Mutational analysis of a minibinder against a Nif11 domain-containing protein

The target was a Nif11 domain-containing protein from Planctomycetaceae.

Target sequence: MSNGEAAAQEEMVQALYAFGAEKMRDGASSQQVQAALMEEGVDQETSEMIVSQLSEARDSQQKEAAQKNMMFGALWCIGGMERG

Starting binder sequence: SSLLDYFIEVGRRIVELYAAEGRLRIAEIVKRVIESIESGRYAEPLDELEAQARREGAEAAVMWANMMRNRLRARQ

The two are predicted to dock like this:
Amino acid sequence: MSNGEAAAQEEMVQALYAFGAEKMRDGASSQQVQAALMEEGVDQETSEMIVSQLSEARDSQQKEAAQKNMMFGALWCIGGMERG
Amino acid sequence: SSLLDYFIEVGRRIVELYAAEGRLRIAEIVKRVIESIESGRYAEPLDELEAQARREGAEAAVMWANMMRNRLRARQ
Repeated sequence: MSNGEAAAQEEMVQALYAFGAEKMRDGASSQQVQAALMEEGVDQETSEMIVSQLSEARDSQQKEAAQKNMMFGALWCIGGMERG
Repeated sequence: SSLLDYFIEVGRRIVELYAAEGRLRIAEIVKRVIESIESGRYAEPLDELEAQARREGAEAAVMWANMMRNRLRARQ
């Protein structure tokens, strides 16, 4: 796997998180963000995982400003996109 | 911003990465898909893109094509 392929996969994951984070900043609830992701073609399991992690990161930001461990390693196996 | 906007930017980076590696055919097809989307028309090059990407082992292009196809399905 080339460095370019891994970088592209990382960009795709970051795009999903950026989209969800933007919706939360605009006031969307976790349910609304999940629905928005699914409307855009993200499968249910992946959408639930993203929303759960974004909600946890938001809560942690109120207490600690360092919830940056949002699944950098584990999320490369978000198989819903590859299985769909 | 929509998820489509975010993935268009990912597509642009994929074009640059493949062009830098000398994979000009797949880079051109991704670029044409982006241009079609930006013009407000969804051309039917996604099947062509995926087939070419699989022939070359261009995994990022395969993943990108699948993401774009899933988005189009969700809109129907």

All structures and effects on binding were computed, not measured.

Mutation of L to E at binder position 17 was expected to reduce affinity. In the parent, this helix 1 leucine lay against target G4 and A8, whereas the mutant could not be placed reliably. Such small, nonpolar residues probably offered nothing to compensate a carboxylate for the water it would shed.

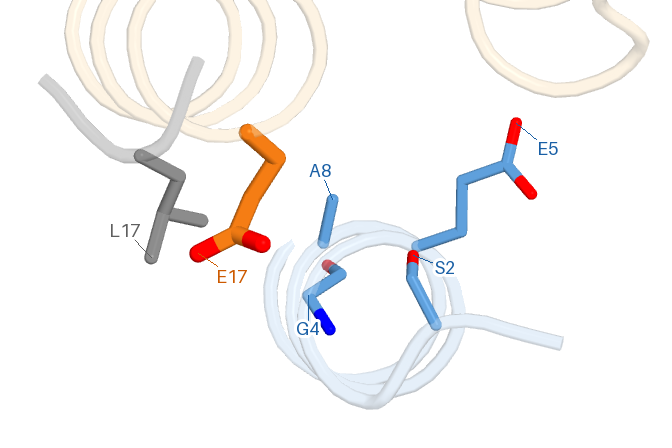
Mutation of L to E at position 17 near target S2, G4, E5 and A8, with the old side chain gray, the new one orange and target residues blue. In every panel, a dashed line is a polar contact in that particular model; only those that persist from model to model count as bonds in the text.

Changing Y to F at position 6, in helix 1, left the score essentially unchanged, and the parent was retained. Y6 had contacted target A15, A18 and F19 and hydrogen-bonded to E22. F6 kept only the two alanines, and the binder shifted, exchanging several other contacts. The hydroxyl therefore appeared dispensable.

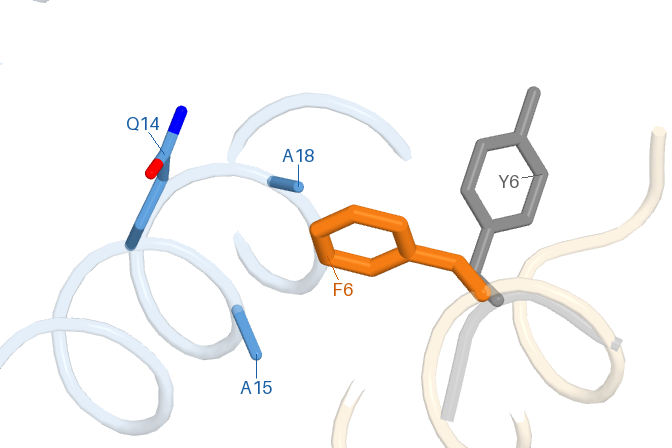
Mutation of Y to F at position 6, with target Q14, A15 and A18.

With V to K at position 10, the modelled interface deteriorated. The helix 1 valine had rested on target E11 and M12, and no dependable binding mode emerged for the mutant. Despite the nearby acid, a long, charged lysine may have fitted this space poorly.

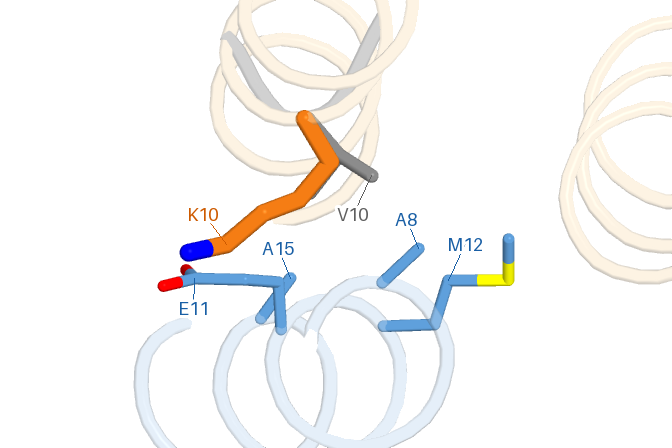
Mutation of V to K at position 10, overlaid on the parent complex with target A8, E11, M12 and A15.

Mutation of Y to R at position 6 was far superior by the score and provided the new parent. Of the tyrosine's partners, arginine retained only target A15. Elsewhere, binder L3, L17 and M67 gained target A15, E5 and L16, respectively, while binder F7 left A15 and R23 lost its salt bridge to E5. A positive charge may have suited this acidic target, although the contacts alone did not explain the gain.

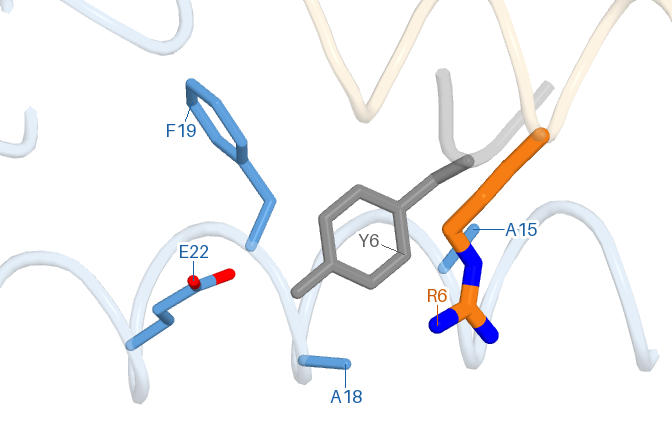
Mutation of Y to R at position 6, with target A15, A18, F19 and E22.

Replacing A with I at position 58 was computed to be strongly unfavorable. This loop alanine had only grazed target E5, and the mutant's placement was uncertain. A bulky, branched side chain may have disturbed the turn into helix 4.

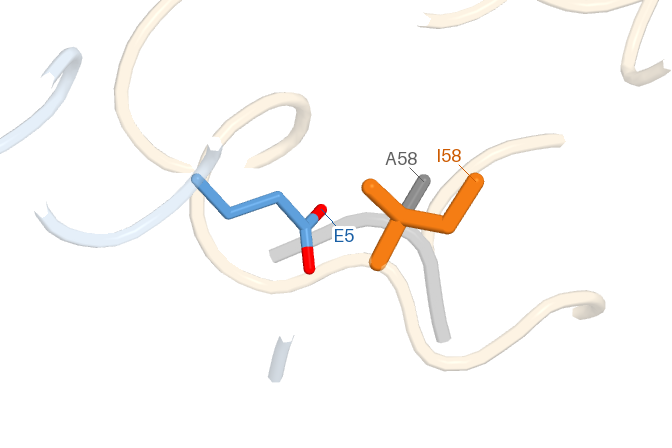
Mutation of A to I at position 58, overlaid on the parent complex with target E5.

The mutant carrying A to K at position 74, in helix 4, was inferior by the score. Alanine had touched target E39, whereas lysine lay against G41, and binder F7 regained target A15. Lysine formed no salt bridge with the nearby glutamates, so its extra length and charge apparently brought little benefit.

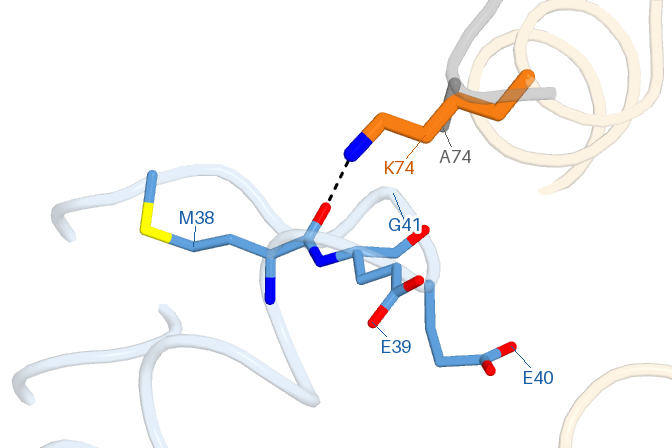
Mutation of A to K at position 74, with target M38, E39, E40 and G41.

Mutation of A to N at position 60 was expected to reduce affinity sharply. Near the start of helix 4, A60 had contacted target E5 and bonded to it through the binder backbone. Asparagine preserved this, added hydrogen bonds to E5 and reached target A8 and Q9. Binder R6 gained a salt bridge to target E22, but binder L3 and R6 left target A15, and F7 traded M12 for A15. The larger polar residue may have disturbed the seating of helix 1.

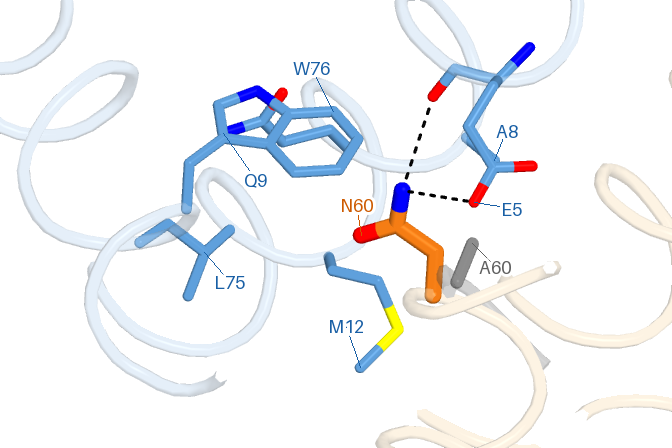
Mutation of A to N at position 60, with target E5, A8, Q9, M12, L75 and W76.

The modelled interface improved with W to Y at position 64, and the mutation was carried forward. Both rings packed against target M12 from helix 4, and the only other change was that binder F7 lost contact with M12. A smaller ring with a polar tip may have fitted better, but no new contact accounted for the result.

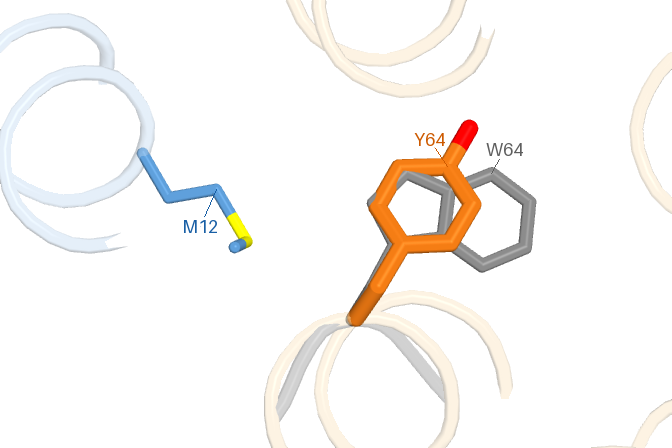
Mutation of W to Y at position 64, with target M12.

Changing A to D at position 58 gave a far inferior score. Where alanine had made marginal contact, aspartate placed a negative charge beside target E5. The binder moved, and its Y18 lost a hydrogen bond to E5. Repulsion probably contributed, although the earlier isoleucine result suggested that this loop also tolerated added bulk poorly.

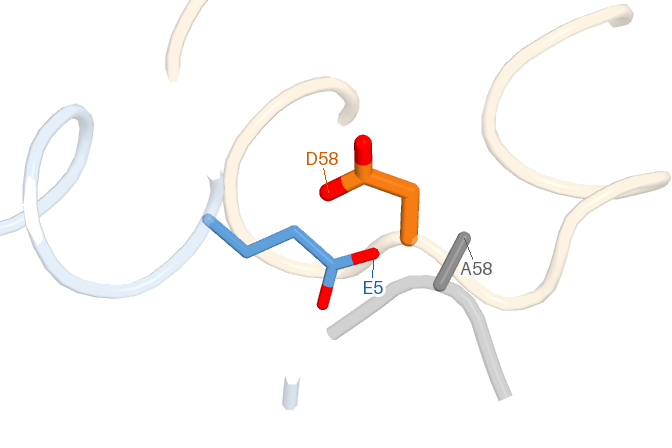
Mutation of A to D at position 58, with target E5.

Mutation of S to T at position 1 was computed to be unfavorable. The N-terminal serine had brushed target E22, and threonine made no persistent contact. So minor a difference did not clearly explain the decline.

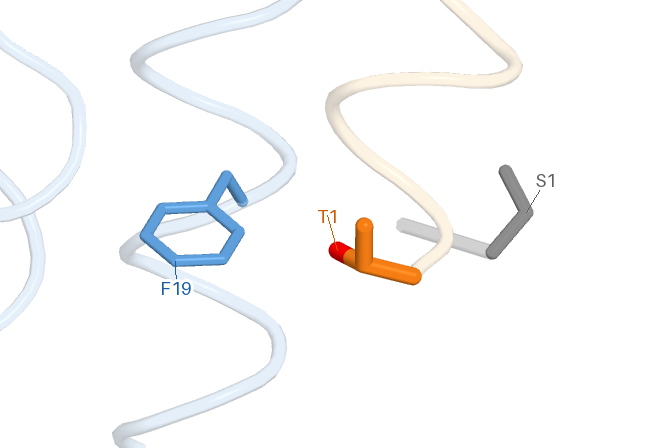
Mutation of S to T at position 1, with target F19.

With E to L at position 59, in helix 4, the modelled interface deteriorated markedly. The backbone hydrogen bond to target E5 survived, but contact with target M1 did not. Binder L3 and R6 left target A15, while F7 regained M12 and L17 moved from G4 to A7 and A8. Glutamate often stabilizes the first turn of a helix, a role leucine may have filled less well.

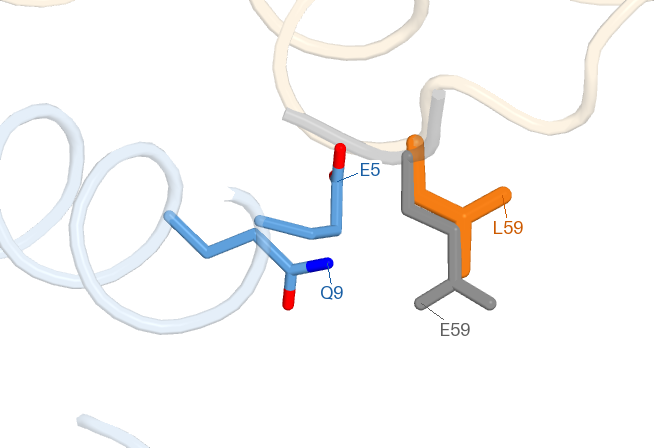
Mutation of E to L at position 59, with target E5 and Q9.

Shortening L to V at position 3 was expected to reduce affinity. From helix 1, leucine had spanned target A15, L16, F19 and E40, whereas valine reached only the last two. New contacts from binder F7, N70 and A74 apparently did not make up for the poorer coverage of this hydrophobic patch.

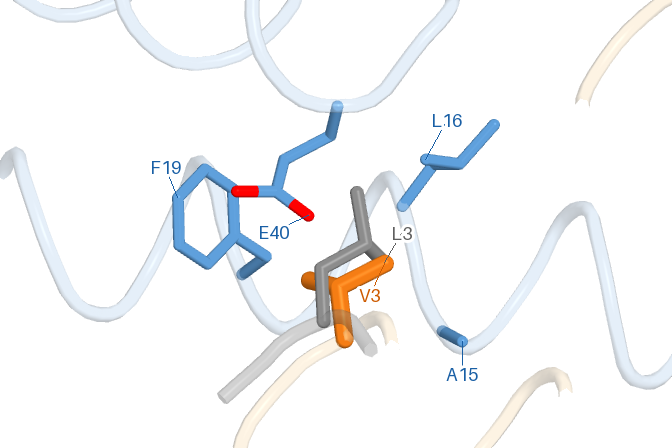
Mutation of L to V at position 3, with target A15, L16, F19 and E40.

Mutation of L to Y at position 17 was computed to be highly unfavorable. Leucine had contacted target G4 and E5 in the parent. Tyrosine covered G4, A7 and A8 and hydrogen-bonded to E11, but binder L3 lost target A15 and binder E59 lost M1. Together with the glutamate mutant, this suggested that the shallow surface preferred a moderate-sized aliphatic residue.

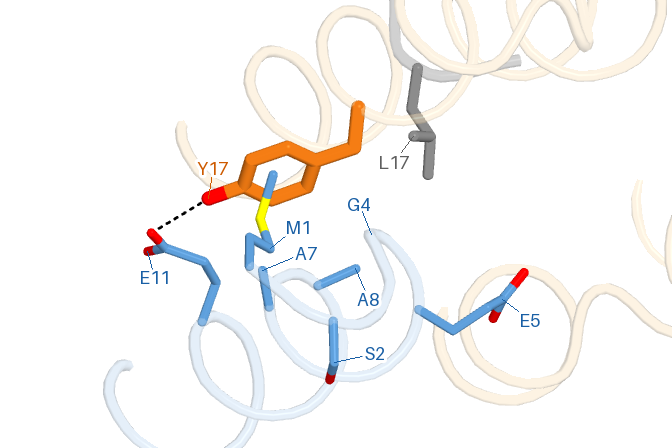
Mutation of L to Y at position 17, with target M1, S2, G4, E5, A7, A8 and E11.

The mutant with Y to F at position 64 was inferior by the score. Either ring lay on target M12, and binder V10 gained target A8. The hydroxyl thus seemed useful, perhaps by keeping the ring's edge hydrated, since it had shown no hydrogen bond to the target.

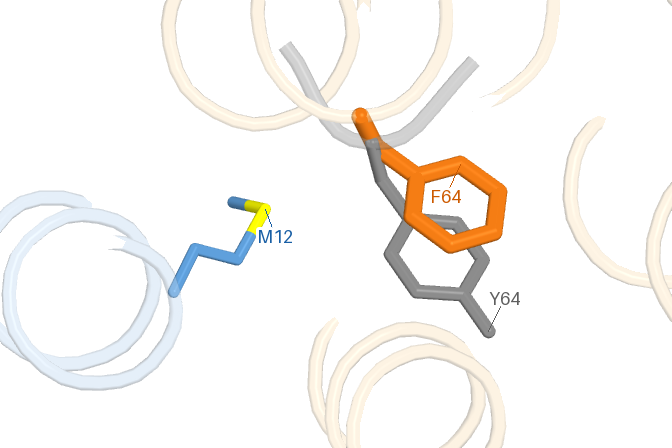
Mutation of Y to F at position 64, with target M12.

Replacing R with I at position 71, in helix 4, was expected to enhance affinity greatly, and this mutant became the parent. Arginine had formed a salt bridge with target E40, whereas isoleucine only skimmed E40 and G41. Binder L3 and S1 gained backbone hydrogen bonds to target E40 and E22, respectively. Binder R6 reached target A18, although the L3 and R6 contacts with A15 and the L17 contact with G4 were lost. Removing arginine may have freed E40 to engage the start of helix 1.

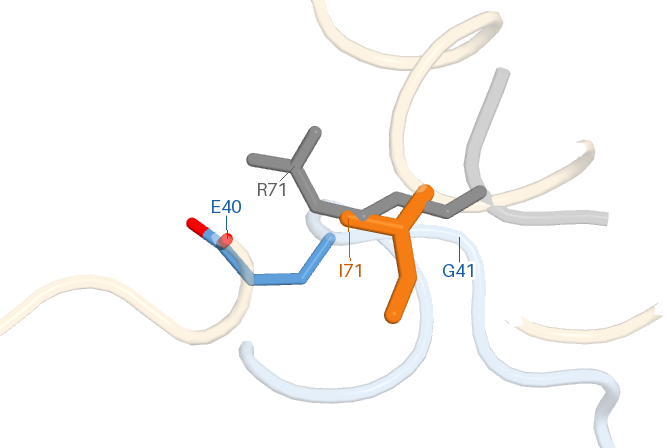
Mutation of R to I at position 71, with target E40 and G41.

Mutation of A to G at position 74 caused the modelled interface to deteriorate severely. Alanine had rested against target E40. Glycine made no lasting contact, and the bond from the binder's L3 backbone to E40 disappeared. The methyl group may have held E40 in place and steadied helix 4, with lysine being too long and glycine too small.

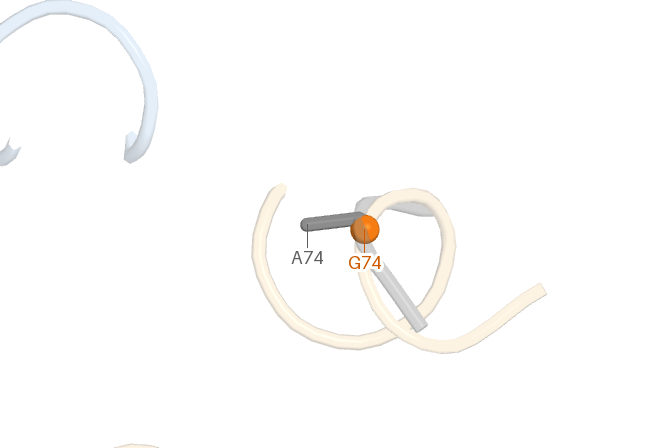
Mutation of A to G at position 74, with no target residue near enough to be drawn.

The best design combined Y to R at position 6, W to Y at position 64 and R to I at position 71. It was far superior to the starting binder by the score, and its interface was predicted with confidence.

Final binder sequence: SSLLDRFIEVGRRIVELYAAEGRLRIAEIVKRVIESIESGRYAEPLDELEAQARREGAEAAVMYANMMRNILRARQ

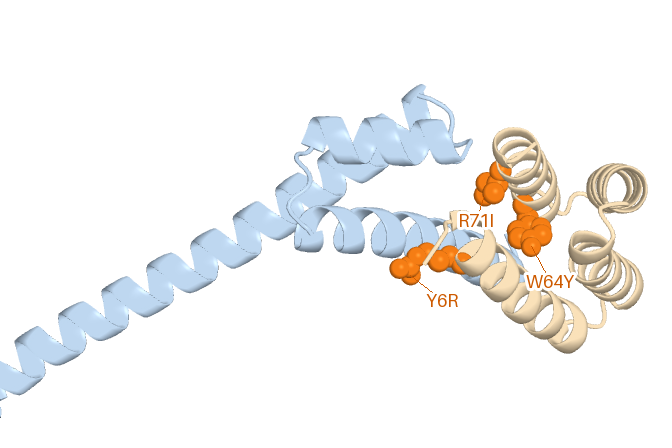
The final complex, with the target pale blue, the binder pale orange and the mutated side chains shown as orange spheres.

Overall, the predictions favored nonpolar coverage of the target helix running from G4 to F19. Binder L3 covered target L16 and F19 and needed leucine's reach, while V10 on target E11 and M12, and L17 on A7 and A8, were preferred to charged replacements. Binder F7, I14, M63 and M67 completed this surface but were not varied. Against target M12, tyrosine at position 64 was favored over tryptophan and phenylalanine.

The target's glutamates were best met in different ways. In the final model, binder R6, R13 and R23 formed salt bridges with target E22, E11 and E5, respectively. Target E5 also bonded to binder Y18 and the backbone of E59 and A60, and E40 to the backbone of L3, with I71 and A74 nearby. The predictions favored keeping serine at position 1, glutamate at 59 and alanine at 58, 60 and 74. They disfavored added bulk or negative charge beside target E5, tyrosine at position 17 and arginine at 71, even where these residues offered additional polar contacts.